Shaping a nanobody against MqsR

The starting design is a nanobody that sits with its CDR3 loop along a loop of the target, the mRNA interferase MqsR from Burkholderiaceae. Every structure and every effect on binding described here comes from computation, not measurement.

Target sequence: MEKRTPHCKLLRIKALIETGKVRLTTSAVVGARQLGFTEREALDVVMSLTDLDFHKSMTTYADHTIWQDVYRPFTVHGDVYLKLTVIDGVLIVSFKER

Starting nanobody: QVKLEESGGGSVQTGGSLRLTCAASGRTDSLIAMGWFRQAPGKEREFVSGINLADGRTGYADSVKGRFTISRDNAKNTVDLQMNSLKPEDTAIYYCAASSNDIVLSSSRSYDYWGQGTQVTVSS

Predicted structure:
């Protein structure tokens, strides 16, 4: 399923990062490094998002109750595709080249 | 400390082309990126295109991709926006912007310096 509104407000997403309740996926860590981001810089990209970067929200293929918010910012290392998911109070960050 | 001047705006018919130029002066050695934003009457300012001044990497809003090309001349401290296949919805004030220390270049909040803007009008 898809929708044109964020499932989780950026205020909450940024608060989870500030309190350390965040994980980058293994592919996000590798992908960010290959693009030239440190892990800290990858999280700084998320901290800098605005609603204008929002693209869509969609459910995972495996579980239609889990929503993922997609953001597509242009950065110093190029276009980035972010998927942001909150599961059990932890932000899961997927990060790759767009 | 950095001054930006846009030029090249004007009126053109649908399907036409314009080339905007932004010249940066002052303490330009700290700049890491330059970009173009636009604002139509009654709408919010939106990202058009940006360029990383160190490596030349570029980005575009979806609405202009394939029609607009951003390029730079580091020796002259200028950035150009070649606008082809213009449409009436491209009508706006176009602003040049520059950043010295931020990583998200599609966000207007990342830009410390702004030009005065140049009008682009595309008629039917």
């Amino acid at each position: 399923m898809e929708k044109r509104t964020p499932h989780c407000k950026l205020l909450r997403i940024k608060a989870l990062i500030e309190t350390g309740k965040v994980r980058l996926t293994t592919s996000a860590v590798v992908g960010a490094r290959q693009l030239g981001f440190t892990e800290r810089e990858a999280l700084d990209v998320v901290m800098s998002l605005t609603d204008l970067d929002f693209h869509k929200s969609m459910t995972t293929y495996a579980d239609h109750t889990i929503w993922q918010d997609v953001y597509r910012p242009f950065t110093v290392h190029g276009d980035v595709y972010l998927k942001l998911t909150v599961i059990d109070g932890v932000l899961i960050v997927s990060f790759k080249e767009r | 400390q950095v001054k930006l001047e846009e030029s090249g705006g004007g009126s053109v018919q649908t399907g036409g082309s314009l080339r905007l130029t932004c010249a940066a002066s002052g303490r330009t050695d700290s700049l890491i990126a330059m970009g173009w934003f636009r604002q139509a009457p009654g709408k919010e300012r939106e990202f058009v295109s940006g360029i990383n001044l160190a490596d030349g990497r570029t980005g575009y809003a979806d609405s202009v991709k394939g029609r607009f090309t951003i390029s730079r001349d580091n020796a002259k401290n200028t950035v150009d926006l070649q606008m082809n296949s213009l449409k009436p919805e491209d009508t706006a004030i176009y602003y040049c912007a520059a950043s010295s220390n931020d990583i998200v270049l599609s966000s207007s909040r990342s830009y410390d310096y702004w030009g005065q803007g140049t009008q682009v009008t595309v008629s039917s």

Numbering is sequential along each chain, not by an antibody scheme. In CDR3, Ile103, Leu105 and Ser106 form backbone hydrogen bonds with target Val76 or Phe74, and Ser106 also bonds to target Asp53. In CDR2, Asn52 bonds to the backbone of target Val76, while Arg57 rests on target His77 and Gly78. From the framework, Phe47 meets target Phe74, and Asp62 forms salt bridges with target Arg72 and Arg98. Each variant is built on, and compared with, the current lead, initially this design.

What happens with phenylalanine in place of Asn52 and isoleucine in place of Gly59?

Result: Computed binding goes down sharply, and no reliable pose emerges. Phenylalanine cannot make asparagine's side-chain hydrogen bond to target Val76, and isoleucine adds bulk near target Phe74 and Asp79. Either mutation could be responsible.

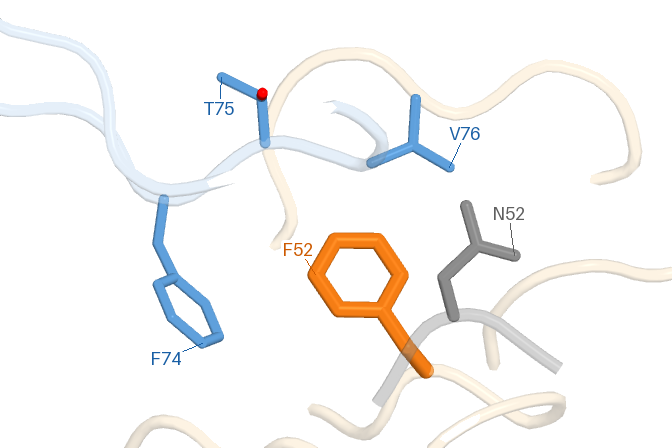
Phenylalanine in place of Asn52 near target Phe74 and Val76, with the old side chain gray, the new one orange and target residues blue. Here and below, any dashes link polar atoms that lie close in one sampled model; a bond that most other predictions lack is treated as absent in the text.

How about phenylalanine in place of Gly59 and serine in place of Ile103?

Result: The calculation strongly disfavors the pair and cannot place the nanobody with confidence. Ile103 lay against target Asp44, Val45 and Val76, which a small, polar serine probably covers poorly, though bulk at binder position 59 may also matter.

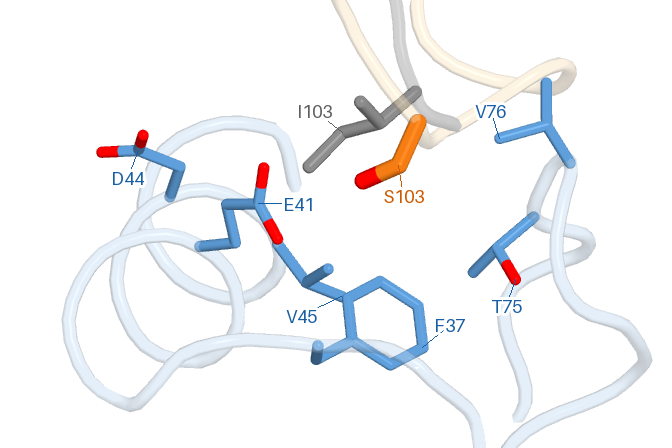
Serine in place of Ile103, with target Asp44, Val45 and Val76.

What do leucine in place of Ile103 and threonine in place of Val104 do?

Result: They are predicted to strengthen binding, and this variant becomes the current lead. Leu103 keeps the backbone bond and packing with target Val76, trading target Asp44 and Val45 for Glu41. Val104 touched target Val45 and Ser48; the similarly shaped threonine brings a hydroxyl and hydrogen-bonds to that serine. Neither mutation can be credited alone.

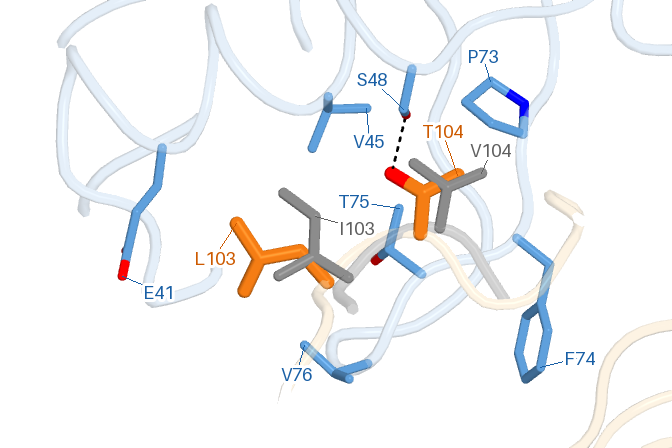
Leucine in place of Ile103 and threonine in place of Val104, with target Glu41, Val45, Ser48 and Val76.

How does tyrosine in place of Leu103 fare?

Result: It comes out behind in the prediction. Tyrosine retains leucine's contacts, reaches target Phe37 and Asp44, and hydrogen-bonds to target Glu41. These added contacts do not explain the loss; perhaps the ring is too bulky.

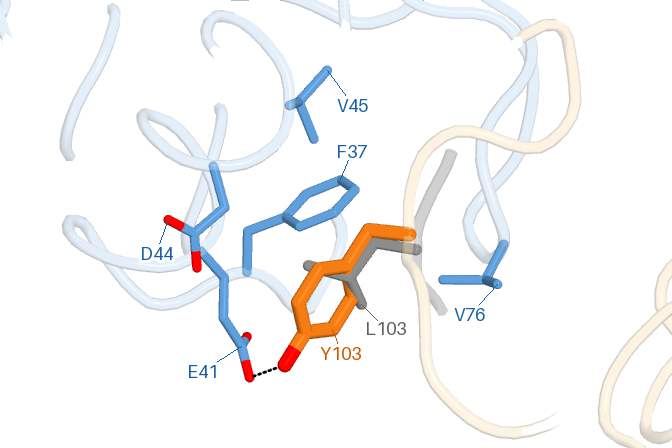
Tyrosine in place of Leu103, with target Phe37, Glu41, Asp44 and Val76.

What follows from leucine in place of Ser99, lysine in place of Asp102 and proline in place of Ser108?

Result: Computed binding goes up, and all three CDR3 mutations join the current lead. Position 99 still has no lasting target contact, 102 still grazes target Val76, and 108 now brushes target Thr50. Contacts explain little here, though altered charge or a stiffer loop might contribute.

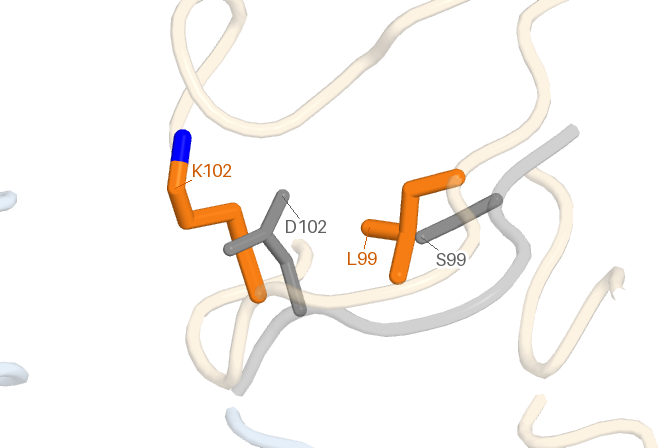
Lysine in place of Asp102 and leucine in place of Ser99, with no target residue near enough to draw.

What about leucine in place of Gly59 and phenylalanine in place of Leu103?

Result: This variant is predicted to weaken binding greatly and has no dependable pose. Gly59 only skimmed target Phe74, while Leu103 nestled against target Phe37, Glu41 and Val76. Crowding at either site is plausible.

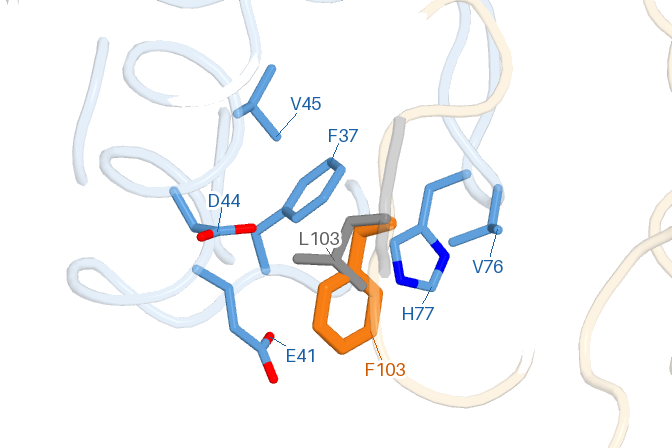
Phenylalanine in place of Leu103, with target Phe37, Glu41 and Val76.

What is the effect of alanine in place of Thr58?

Result: Computed binding is about the same, so the current lead stays. Both residues make only glancing contact with target Phe74, suggesting that this CDR2 side chain contributes little.

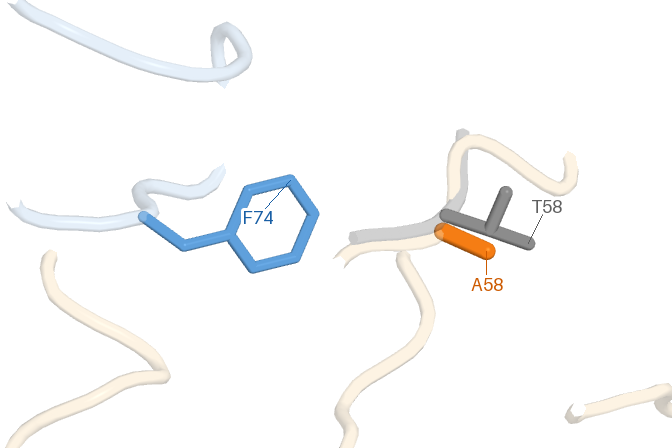
Alanine in place of Thr58, beside target Phe74.

How do leucine in place of Asn52, isoleucine in place of Gly59 and methionine in place of Leu105 fare together?

Result: They are disfavored by the calculation. Met105 preserves the contacts with target Phe74 through Val76, and Ile59 leans on that phenylalanine. However, Leu52 touches target Val76 without asparagine's hydrogen bond, and binder Arg57 leaves target Phe74, His77 and Gly78. These CDR2 losses may outweigh the new packing.

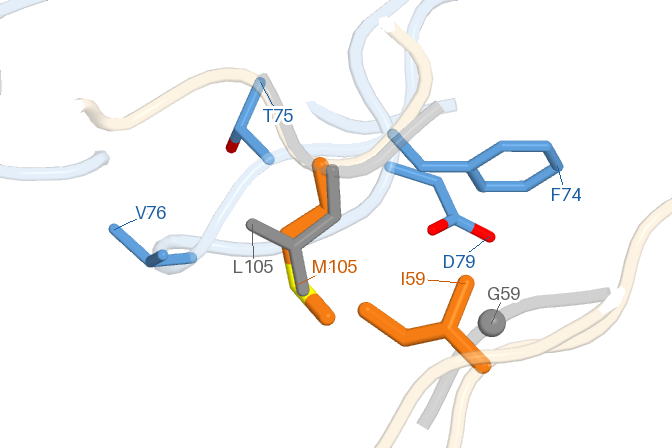
Methionine in place of Leu105 and isoleucine in place of Gly59, with target Phe74, Thr75, Val76 and Asp79.

What comes of serine in place of Asp29, isoleucine in place of Leu103 and leucine in place of Thr104?

Result: The variant falls far behind in the prediction. Position 29 in CDR1 has no stable target contact either way, and Ile103 exchanges target Phe37 for Val45. Leu104 presses on target Ser48 and Pro73, which threonine only brushed in the current lead. Binder Ser107 loses its bond to target Ser48, and binder Arg57 leaves target Phe74. Bulk at 104 may displace the loop, but its effect is not isolated.

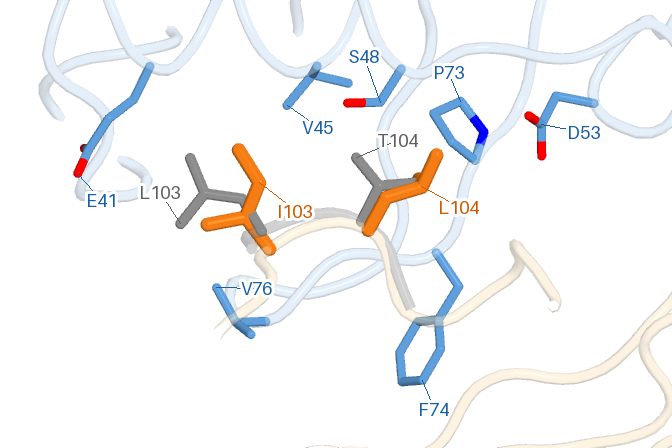
Isoleucine in place of Leu103 and leucine in place of Thr104, with target Val45, Ser48, Pro73 and Val76.

What does threonine in place of Leu103 do?

Result: Computed binding goes down. The backbone bond and packing with target Val76 survive, but the shorter side chain misses target Phe37 and Glu41. New contact between binder Thr104 and target Ser48 apparently does not compensate.

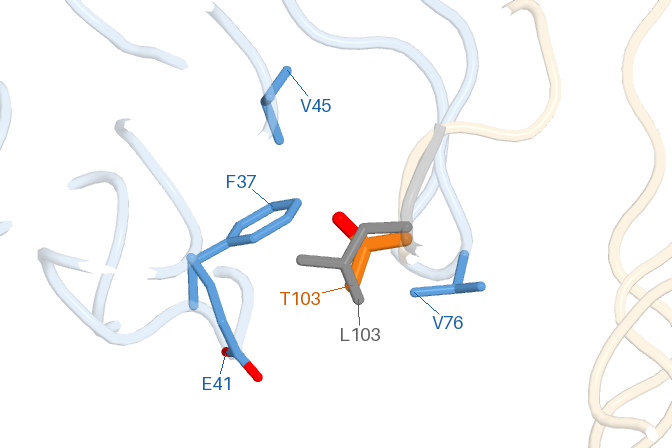
Threonine in place of Leu103, with target Phe37, Glu41 and Val76.

How about aspartate in place of Gly59 and leucine in place of Ser107?

Result: The pair is heavily disfavored by the calculation, with no trustworthy pose. Ser107 hydrogen-bonded to the backbone of target Ser48, which a leucine side chain cannot do. A new charge near target Phe74 could also be costly.

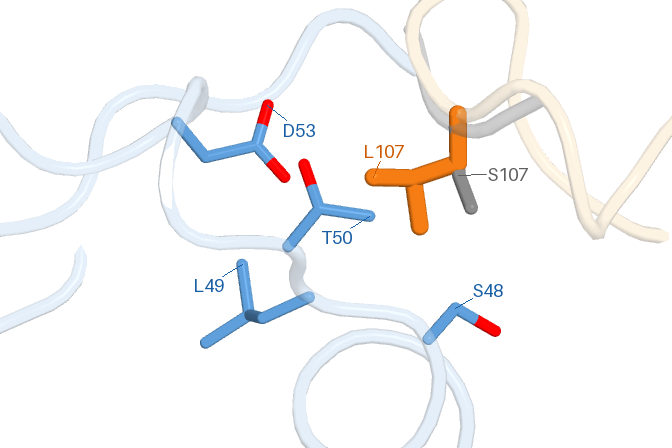
Leucine in place of Ser107, laid onto the earlier design's pose beside target Ser48, Leu49, Thr50 and Asp53.

What happens with asparagine in place of Ser110?

Result: The mutation is favored by the calculation and enters the current lead. Serine had no consistent target contact, whereas the longer asparagine hydrogen-bonds to target Ser48. Binder Thr104 also settles against that residue, and both contacts probably help.

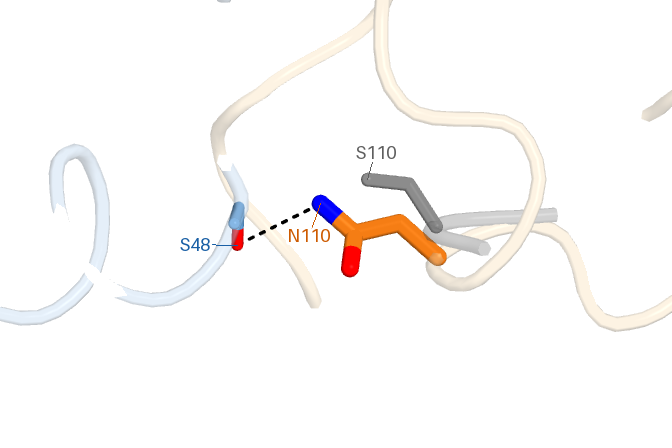
Asparagine in place of Ser110, beside target Ser48.

How does leucine in place of Ser100 fare?

Result: It comes out roughly level in the prediction and is not kept. Neither residue engages the target steadily, which may be why the change matters little.

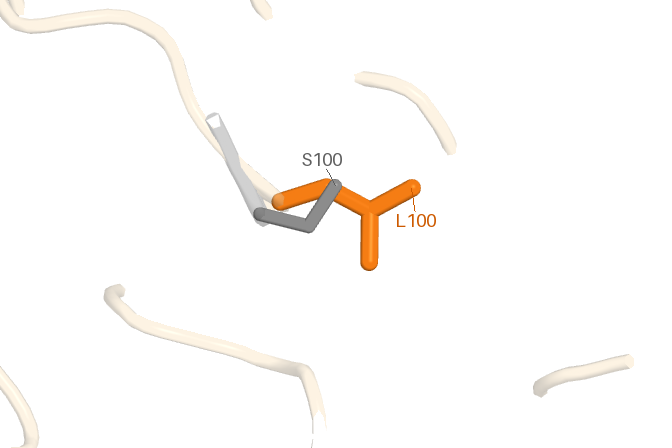
Leucine in place of Ser100, with no target residue near enough to draw.

What is the effect of glycine in place of Ser106?

Result: Computed binding goes down steeply. Serine's hydrogen bonds to target Asp53 and Phe74 vanish, leaving faint contact with target Leu52 and Phe74. Binder Ser107 and Asn110 also release target Ser48. Despite new packing on target Val45 and Val76, the loop seems to have lost an anchor.

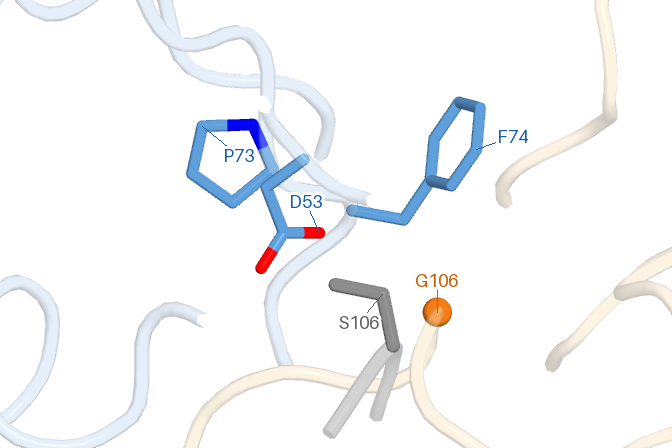
Glycine in place of Ser106, with target Asp53, Pro73 and Phe74.

What about arginine in place of Ser106?

Result: Arginine is predicted to weaken binding greatly. It still touches target Phe74 and gains a salt bridge to target Asp79, but forfeits serine's hydrogen bonds and brings positive charge near target Arg98. Binder Asp62 also loses its salt bridges. As with glycine, the missing hydroxyl is a likely cause.

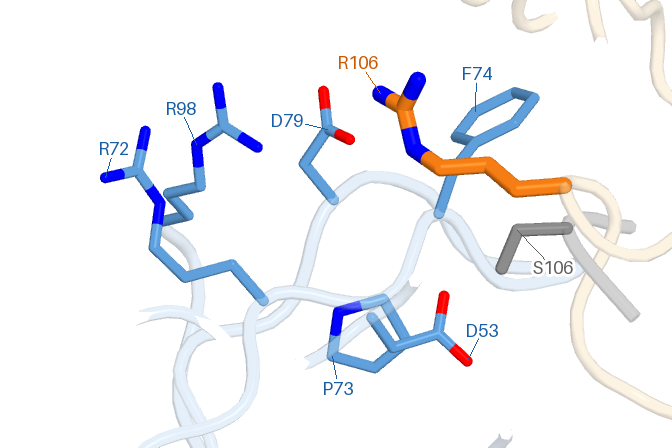
Arginine in place of Ser106, with target Asp53, Phe74, Asp79 and Arg98.

What does alanine in place of Thr58 do now that Asn110 is present?

Result: Computed binding is again essentially unchanged, and threonine stays. Contact with target Phe74 remains marginal. Binder Arg57 loses touch with target Gly78, while binder Arg109 no longer sits near the like-charged target Lys14, changes that may offset each other.

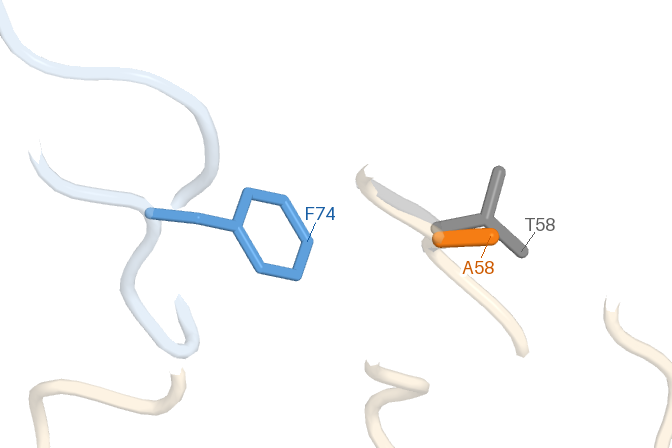
Alanine in place of Thr58, next to target Phe74.

The best design overall carries Leu99, Lys102, Leu103, Thr104, Pro108 and Asn110. It comes out far ahead of the start in the prediction, with a confidently modelled interface.

Final nanobody: QVKLEESGGGSVQTGGSLRLTCAASGRTDSLIAMGWFRQAPGKEREFVSGINLADGRTGYADSVKGRFTISRDNAKNTVDLQMNSLKPEDTAIYYCAALSNKLTLSSPRNYDYWGQGTQVTVSS

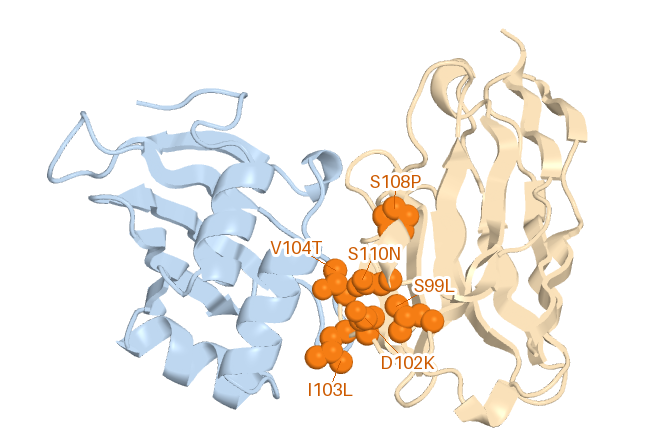
The whole final complex, with the target pale blue, the binder pale orange and side chains that differ from the start as orange spheres.

Against MqsR, the predictions favor a CDR3 whose backbone pairs with target Phe74 and Val76 through positions 103, 105 and 106. At 103 they prefer medium-sized, nonpolar leucine to tyrosine or threonine, and Leu105 supplies further packing. At 106 they favor serine, small and able to bond to target Asp53. Compact polar residues at 104, 107 and 110 appear to suit the surroundings of target Ser48. Outside CDR3, the favored designs keep aromatic Phe47, hydrogen-bonding Asn52, the long Arg57 side chain and acidic Asp62 facing the target's arginines.

The predictions argue against trading these hydrogen bonds for bulk. Every variant replacing binder Gly59 also falls behind, though always alongside other mutations, so keeping that glycine is a precaution rather than an established requirement.